# Fitting a helical minibinder to a fungal GST-like domain

A histidine on the target's surface is met by two of the starting design's helices at once. It belongs to a GST C-terminal domain-containing protein from Fungi incertae sedis, and the binder is a 67-residue miniprotein with three helices. Nothing here has been measured: structures and outcomes alike are computational predictions.

Target sequence: MISSILCSSSDPEYSGRFTVPVLWDKKHSTIVNNESSEIIRMFNTVFDDVVPQTRGLTYYPEHLRPEIDSINEWIYDTVNNGVYKCGFATTQAAYEKNVVPLFKSLDRLEEILSKNEFLVANTFTEADIRLWTTIVRFDPVYHGHFKCNVKSIEKDYPNILRWARQIYQMPHVAGTFNLTHIKRHYYMSHRQVNPTQVVPYGNGPDLAHPVIKGSQ

Starting binder: MEEKIEELFKKIEEFVDKASSGDSEFNFEEFKELAKQFAEAAKEGGSELALIELFLFFQIFILSISF

This is the structural model for those sequences.
Amino acid sequence: MISSILCSSSDPEYSGRFTVPVLWDKKHSTIVNNESSEIIRMFNTVFDDVVPQTRGLTYYPEHLRPEIDSINEWIYDTVNNGVYKCGFATTQAAYEKNVVPLFKSLDRLEEILSKNEFLVANTFTEADIRLWTTIVRFDPVYHGHFKCNVKSIEKDYPNILRWARQIYQMPHVAGTFNLTHIKRHYYMSHRQVNPTQVVPYGNGPDLAHPVIKGSQ
Amino acid sequence: MEEKIEELFKKIEEFVDKASSGDSEFNFEEFKELAKQFAEAAKEGGSELALIELFLFFQIFILSISF
């Protein structure tokens, strides 16, 4: 778990690295301390210049915030950060403590998406955006690299896969996703997890595969 | 105008790709120039859709930086 959010200064799950949720907290209170924070500030400056014209077009609408925050909490704890807790675990007990809730939460998400197009109120929100970043990396990276191998998205989670494809295929979203760079980053920068720095050949599911066929 | 906005988005995508690779230097002046051009094009085009698309792109990029 993130030391700056949960912290307690003694959180045993803290690995000494920042995750995306830590950056979000830093952005809301302090954007202070790395190259990513500088990039985020600049991008937000650009968007602040144009957002006033789209005030009512947010992925965090006020009437849905309690539900968004509620789902984000357990998704963050067990999924977004859960994959890291599995991969950086140094004992069998720590690994098993985290891999079980991870797949329990993925099963829960599959059930939700079997009945809904998106996670909250059948509306595309921040909850979807946060989950999507982990899901698209799951099969090509987290499954092998972090030993999150009980199930895979492509084989075992058809509704999560459909949802991931729908989001990938939104205008320009594919441009945020460079799988070659992502795989190199994970497999080559975590020597305690992957000492040989060999990058696996597989790419996970084809996110560009058509979701809606024969439509207009 | 839509062609101009798409061209600018492609340049932003290339910048984001360089920034996320870990092997390239961050070019702040290049980003400022792209942001200025996009803001101008979106304002002149009146494209609410372009603004929504850019906002989503930034949110995903922000979340992806450390993954």

That histidine is the target's His172. Each candidate below makes one or two substitutions in the current lead, the best design so far, and is compared with it.

## The second helix and the loops

Say we engineer F31L into the binder: gain, loss, or no real change in predicted binding? A loss. Phe31, on the binder's second helix, rests against the target's Phe43 and Val46, whereas the leucine version cannot be placed on the target with confidence. A broad aromatic ring may fill this hydrophobic patch better than leucine does. The starting design remains the lead.

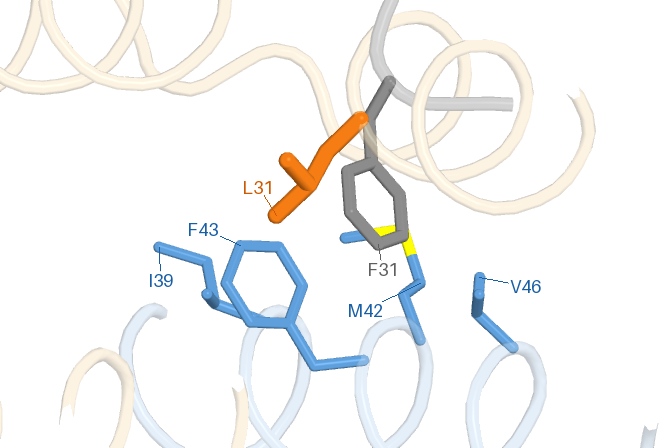
F31L, laid onto the earlier design's pose, with the old side chain in gray, the new one in orange and the target's Ile39, Met42, Phe43 and Val46 in blue. Each close-up shows one of several predicted models, with close polar atoms joined by dashes; some don't hold up in repeat predictions, and the text doesn't count them.

Is S24G likely to strengthen binding? No, it is predicted to be about neutral. The binder's loop residue Ser24 has no consistent partner, and glycine only grazes the target's Thr19. The binder moves, bringing its Phe26 onto the target's Phe43 and its Phe28 onto the target's Val46, to no net benefit. Serine stays.

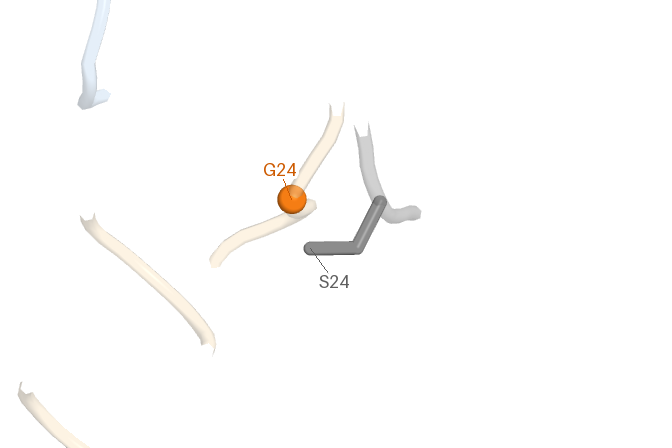
S24G, with no target residue close enough to be drawn.

What do A35L and F67Q together do to predicted affinity? They raise it. On the binder's second helix, Ala35 only brushes the target's Val46, while leucine reaches both Val46 and Phe43. At the binder's tip, Phe67 makes a backbone hydrogen bond to the target's Tyr186; glutamine instead lies against the target's Arg137 and hydrogen-bonds to its Tyr142. Each side chain seems suited to its surroundings, one oily and one polar, but the credit cannot be divided. Both enter the current lead.

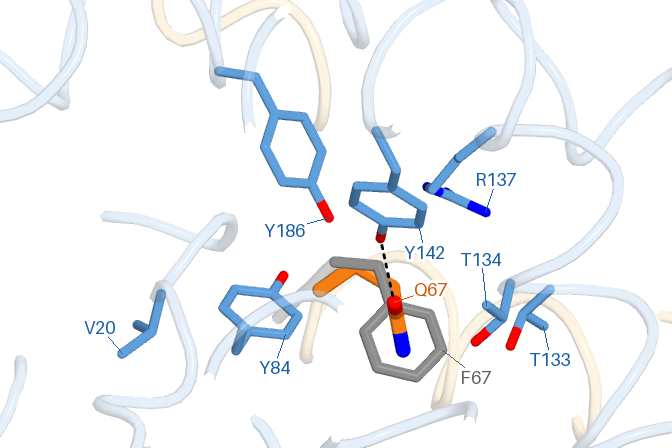
F67Q among the target's Tyr84, Thr133, Arg137, Tyr142 and Tyr186.

## Around the target's His172 and Thr176

Suppose we introduce S20R: does modelled binding gain, lose or hold steady? It loses. Ser20, on the binder's first helix, lightly touches the target's His181. Arginine reaches the backbone of the target's Thr176 with a hydrogen bond, and as the binder resettles, its Ile62 meets the target's Phe43. However, the hydrogen bond from the binder's Glu13 to the target's His172 disappears, which may outweigh those gains. The lead keeps serine.

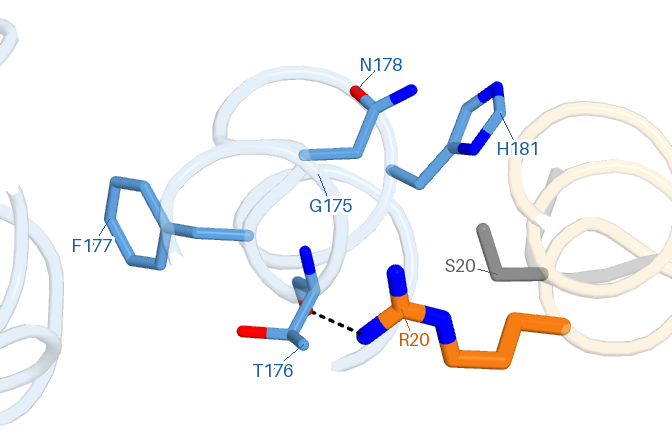
S20R near the target's Thr176, Asn178 and His181.

Is F57I likely to tighten binding? No, it is predicted to weaken it greatly. Phe57, on the binder's third helix, covers the target's His172, Gly175 and Thr176. Isoleucine exchanges Gly175 for Val173, and the binder shifts: its Glu48 meets the target's Leu57, but its Phe55 leaves that residue and its Ile62 leaves the target's Ile40. A flat ring probably suits the shallow surface over a glycine. Phe57 is retained.

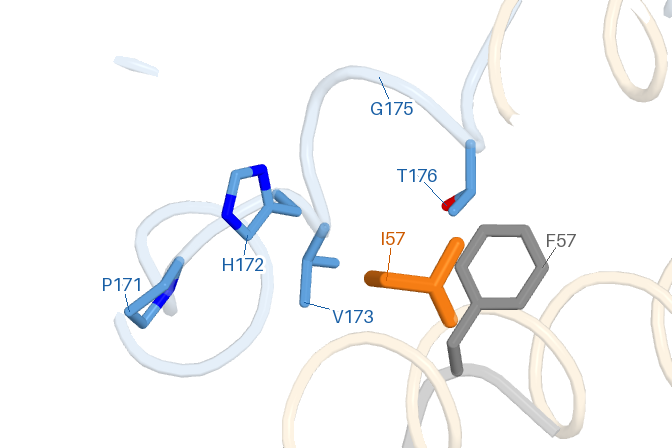
F57I beside the target's His172, Val173, Gly175 and Thr176.

A basic question: what does L56F do to expected affinity? It reduces it sharply. Leu56, on the binder's third helix, nestles among the target's Tyr59, Phe124, Ile129 and Val173. With phenylalanine, no reliable complex emerges. The pocket appears to be sized for leucine, so hydrophobicity alone is not enough. Leu56 stays.

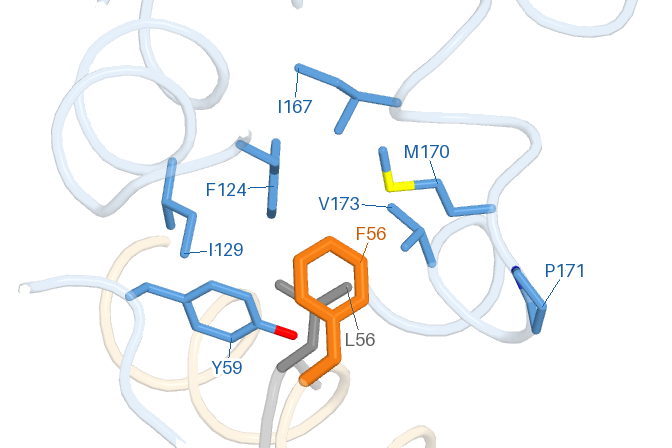
L56F among the target's Tyr59, Phe124, Ile129 and Val173.

Say we combine F9A and S64H: gain, loss, or no real change? A large predicted loss. The binder's Phe9, on the first helix, leans on the target's His172, while its Ser64, on the third, skims the target's Arg137 and Thr176. The candidate has no dependable placement, so neither new residue's contacts can be read. This pair alone cannot say which substitution is responsible, and the lead takes neither.

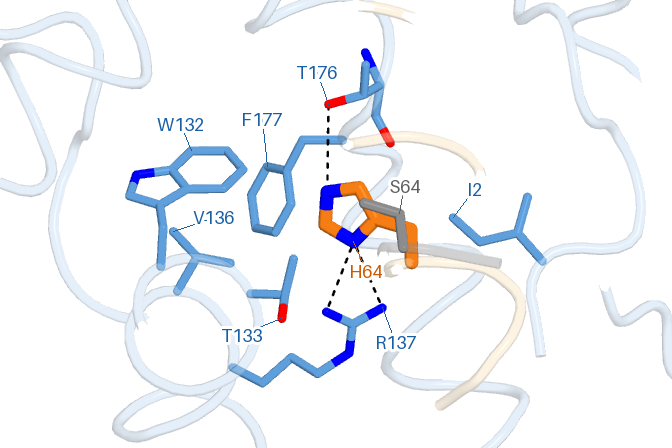
S64H near the target's Trp132, Thr133, Arg137 and Thr176.

## Along the third helix and its neighbors

Are L54I and F61K, both on the binder's third helix, likely to strengthen binding? No, the prediction is much weaker binding. Leu54 sits against the target's Phe47, while isoleucine finds no lasting partner. Lysine at 61 makes fuller contact with the target's Thr176 than Phe61 does. The binder also moves, bringing its Phe55 to the target's Asn44 but parting its Asp17 and Ser21 from the target's Asn178 and His181, respectively. Either the altered branching or the new charge could be the cause. Both are dropped.

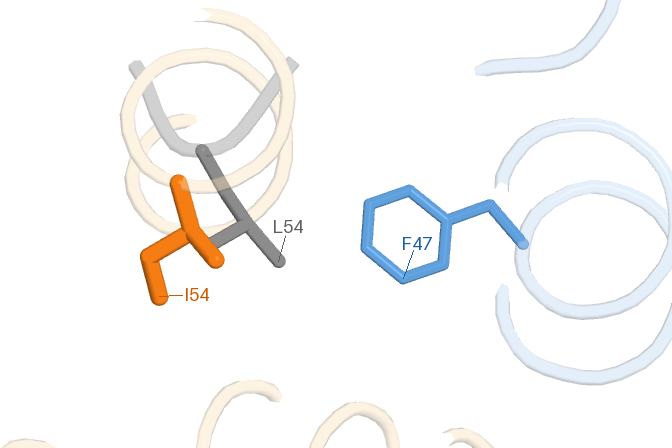
L54I next to the target's Phe47.

What does I62L do to computed affinity? It lowers it. Ile62, on the binder's third helix, touches the target's Ile40; leucine touches the neighboring Ile39 instead, and the binder repositions. The two side chains are isomers, so shape is the likely issue, though this swap of partners does not by itself explain the loss. Isoleucine remains.

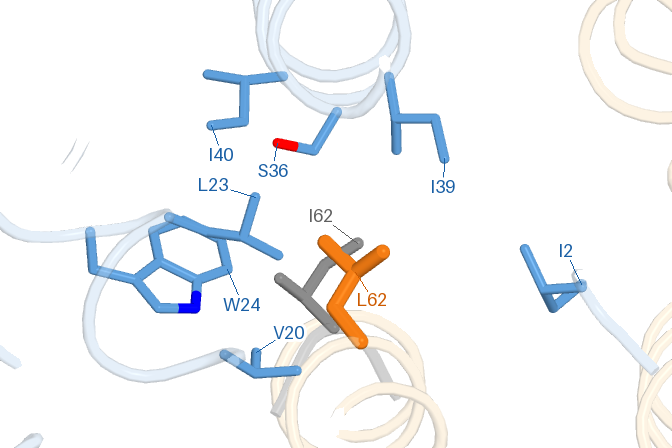
I62L near the target's Val20, Ile39 and Ile40.

If we engineer in F9S and F55L, does predicted binding rise, fall or stay level? It falls steeply. The binder gives up the first-helix ring that meets the target's His172 and the third-helix ring that meets the target's Leu57 and Tyr59, and the resulting arrangement is too uncertain to interpret. Both candidates lacking Phe9 fare badly, which suggests it matters, but each carries a second substitution. The current lead is unchanged.

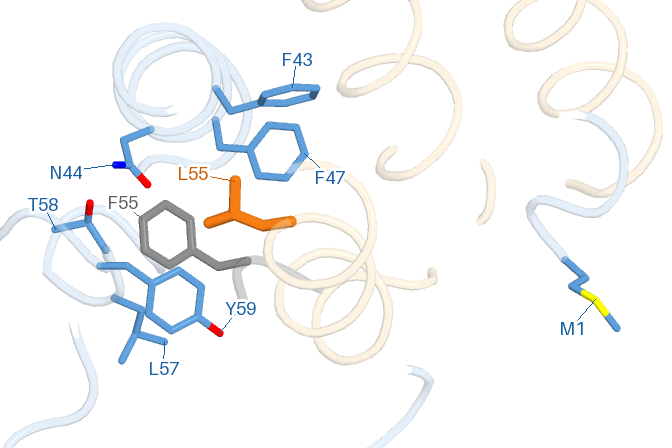
F55L beside the target's Phe47, Leu57, Thr58 and Tyr59.

Is pairing F31I with F57S likely to help binding? No, it is expected to weaken it. In the current lead, Phe31 spans the target's Ile39, Met42 and Phe43, of which isoleucine keeps only Ile39. Serine at 57 merely grazes the target's His172 and Thr176, which Phe57 covers along with Gly175.

The binder finds a new position, losing its Glu13 hydrogen bond to the target's His172 while its Val16, Lys32 and Phe38 pick up contacts. These might cushion the loss, which is milder than with F57I alone. The result fits a preference for rings at both positions, and the lead keeps them.

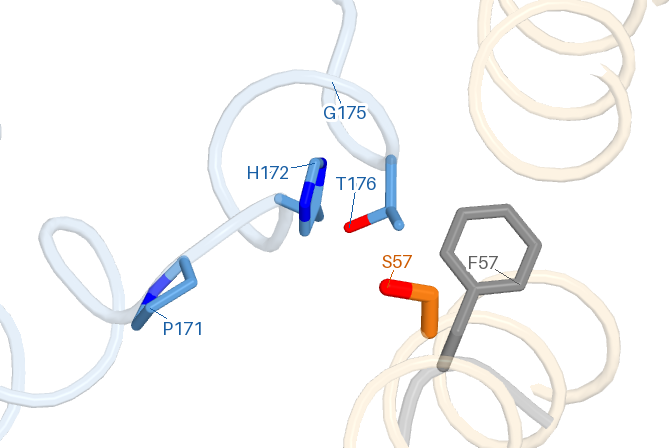
F57S beside the target's Pro171, His172, Gly175 and Thr176.

What happens to modelled affinity with L56A and I62L together? It drops a long way. On the third helix, the binder's Leu56 normally fills the pocket by the target's Tyr59 and Phe124, and its Ile62 meets the target's Ile40; this candidate yields no trustworthy fit. Since I62L alone costs less, alanine probably adds to the damage by leaving the pocket empty. Neither substitution is carried forward.

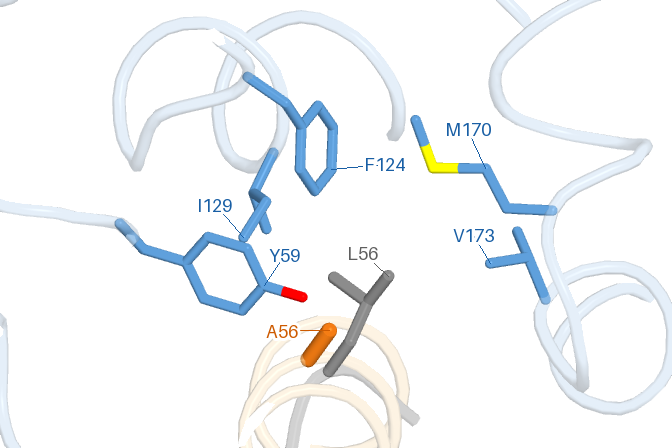
L56A among the target's Tyr59, Phe124, Ile129 and Val173.

Say we make L54V and I60L on the third helix: gain, loss, or no real change? A heavy predicted loss. The binder's Leu54 contacts the target's Phe47, and its Ile60 sits among the target's Trp132, Val173 and Thr176. With both replaced, the binder's position becomes uncertain. These conservative-looking substitutions change side-chain branching, which may spoil a close fit, though their effects cannot be separated. The lead stands.

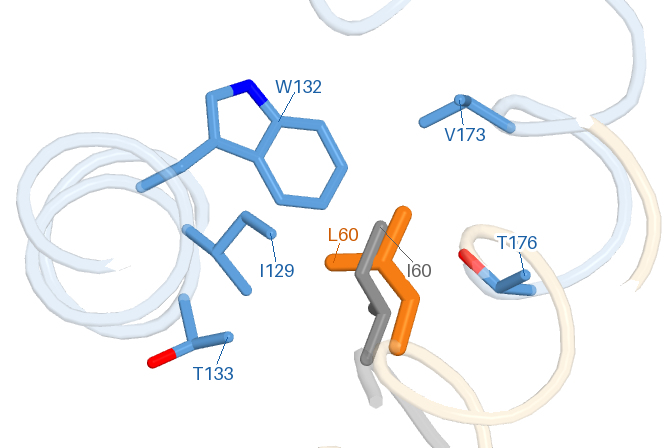
I60L near the target's Ile129, Trp132, Val173 and Thr176.

Is S64H on its own likely to strengthen binding? Yes, it is predicted to. Where the binder's Ser64 hardly reaches the target's Arg137 and Thr176, histidine lies against Thr133 and Thr176 and hydrogen-bonds to Arg137 and to both the side chain and backbone of Thr176. A larger polar ring seems to bridge this gap well.

The binder also adjusts so that its Leu51 meets the target's Gln53 and its Ile62 the target's Phe43. The earlier loss with F9A and S64H now points to the removal of Phe9. His64 joins the current lead.

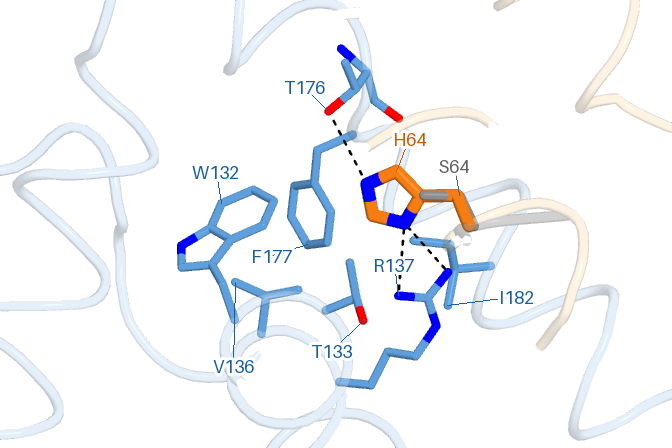
S64H among the target's Thr133, Val136, Arg137 and Thr176.

What does Q59L do to predicted affinity? It reduces it. Gln59, on the binder's third helix, touches the target's Phe18, whereas leucine turns to the target's Tyr59. The binder's Phe55 and Ile62 find new partners, but its Phe58 loses the target's Phe47, and its Phe61 and Ile62 lose the target's Phe43. The added hydrophobic group apparently disturbs the packing around it. Glutamine is kept.

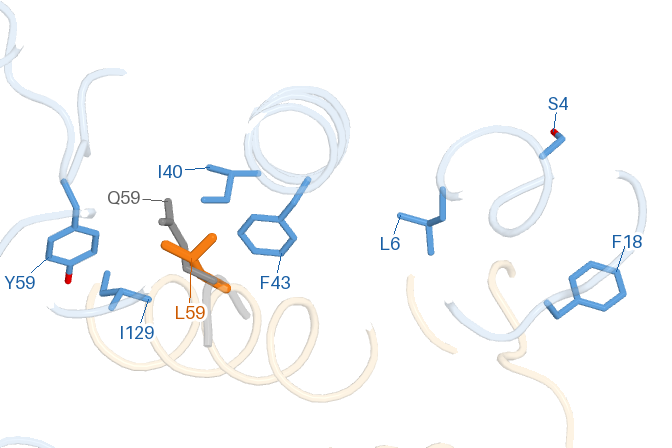
Q59L near the target's Phe18, Phe43, Tyr59 and Ile129.

## Around the target's Leu57, Arg17 and Phe47

Suppose we engineer in I52Q: gain, loss, or no real change in computed binding? A gain. Early in the binder's third helix, isoleucine and glutamine both rest on the target's Leu57, so the local contact does not explain it. The benefit may come from the binder's altered seating: its Phe26 and Phe28 reach the target's Phe18, and its Ser21 gains a backbone hydrogen bond with the target's His181, although its Gln67 loses a hydrogen bond to the target's Thr133. Gln52 becomes part of the current lead.

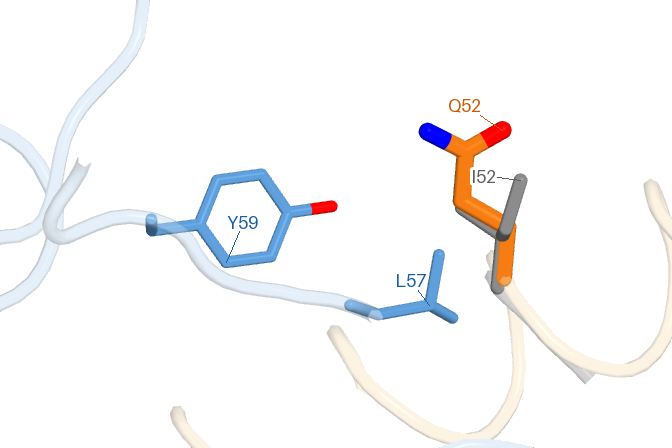
I52Q beside the target's Leu57 and Tyr59.

Is E25K likely to strengthen binding? No, it is modelled as weakening it. The binder's loop residue Glu25 forms a salt bridge with the target's Arg17. Lysine makes no stable contact, plausibly because like charges repel. The binder shifts, and its Phe26 and Phe28 leave the target's Phe18; new hydrogen bonds at its His64 and Gln67 evidently do not compensate. The lead retains glutamate.

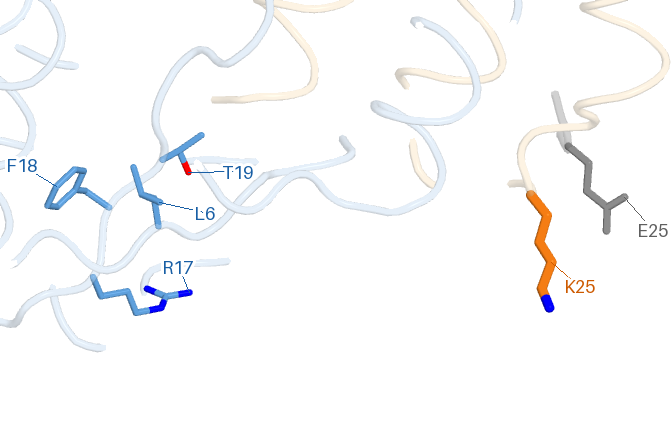
E25K near the target's Arg17, Phe18 and Thr19.

What does F58M do to expected affinity? It leaves it about the same. Phe58, on the binder's third helix, contacts the target's Phe43, Asn44 and Phe47, and methionine keeps both aromatic partners. As the binder moves, its Phe26 and Phe28 lose the target's Phe18, while its Gln67 regains the bond to the target's Thr133. A long, flexible hydrophobic chain seems an adequate stand-in here, but without an advantage it is not adopted.

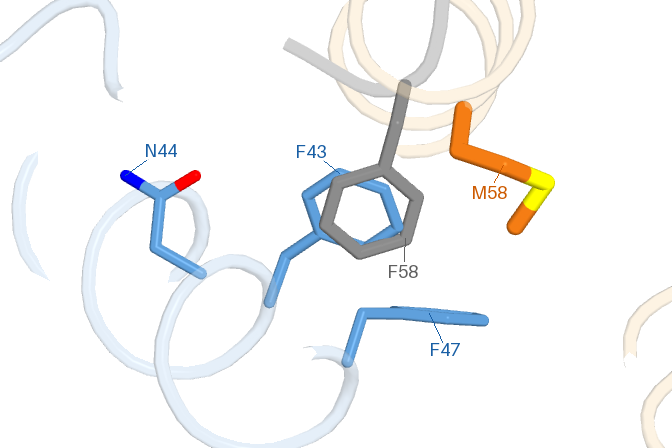
F58M beside the target's Phe43, Asn44 and Phe47.

## The whole interface

The best design carries A35L, I52Q, S64H and F67Q. It is predicted to bind far better than the starting design, and its interface is modelled with confidence.

Final binder: MEEKIEELFKKIEEFVDKASSGDSEFNFEEFKELLKQFAEAAKEGGSELALQELFLFFQIFILHISQ

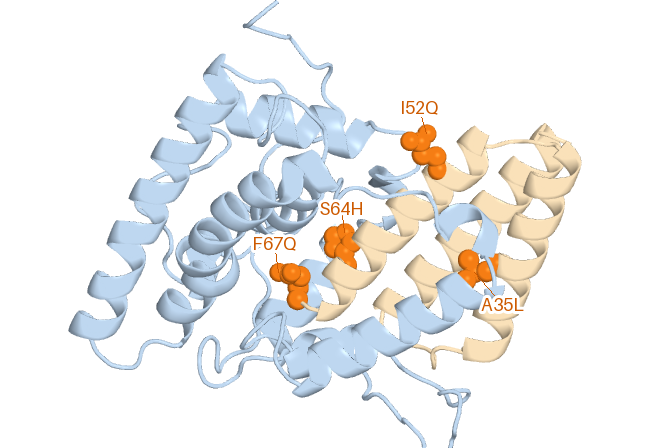
The final complex, with the target in pale blue, the binder in pale orange and the side chains that differ from the start as orange spheres.

The predictions favor a closely fitted hydrophobic third helix. The binder needs leucine at 56 for the pocket by the target's Tyr59 and Phe124, phenylalanine at 57 over the target's His172 and Gly175, and isoleucine rather than leucine at 62. Position 58 accepts phenylalanine or methionine. The binder's Phe31 and Leu35 extend the packing over the target's Phe43 and Phe47, and its Phe9 appears to support the contact with the target's His172. Binder residues Leu54, Phe55, Ile60 and Phe61 are sensible to keep, though they are tested only in pairs.

Around that core, the predictions favor polar side chains: histidine at 64 for the target's Arg137 and Thr176, glutamate at 25 for the target's Arg17, and glutamine at 52 and 59. Glutamine at 67 also fits, though its benefit is shared with Leu35. They argue against arginine at 20, lysine at 25, smaller replacements for the rings at 9, 31 and 57, and treating one hydrophobic side chain as interchangeable with another.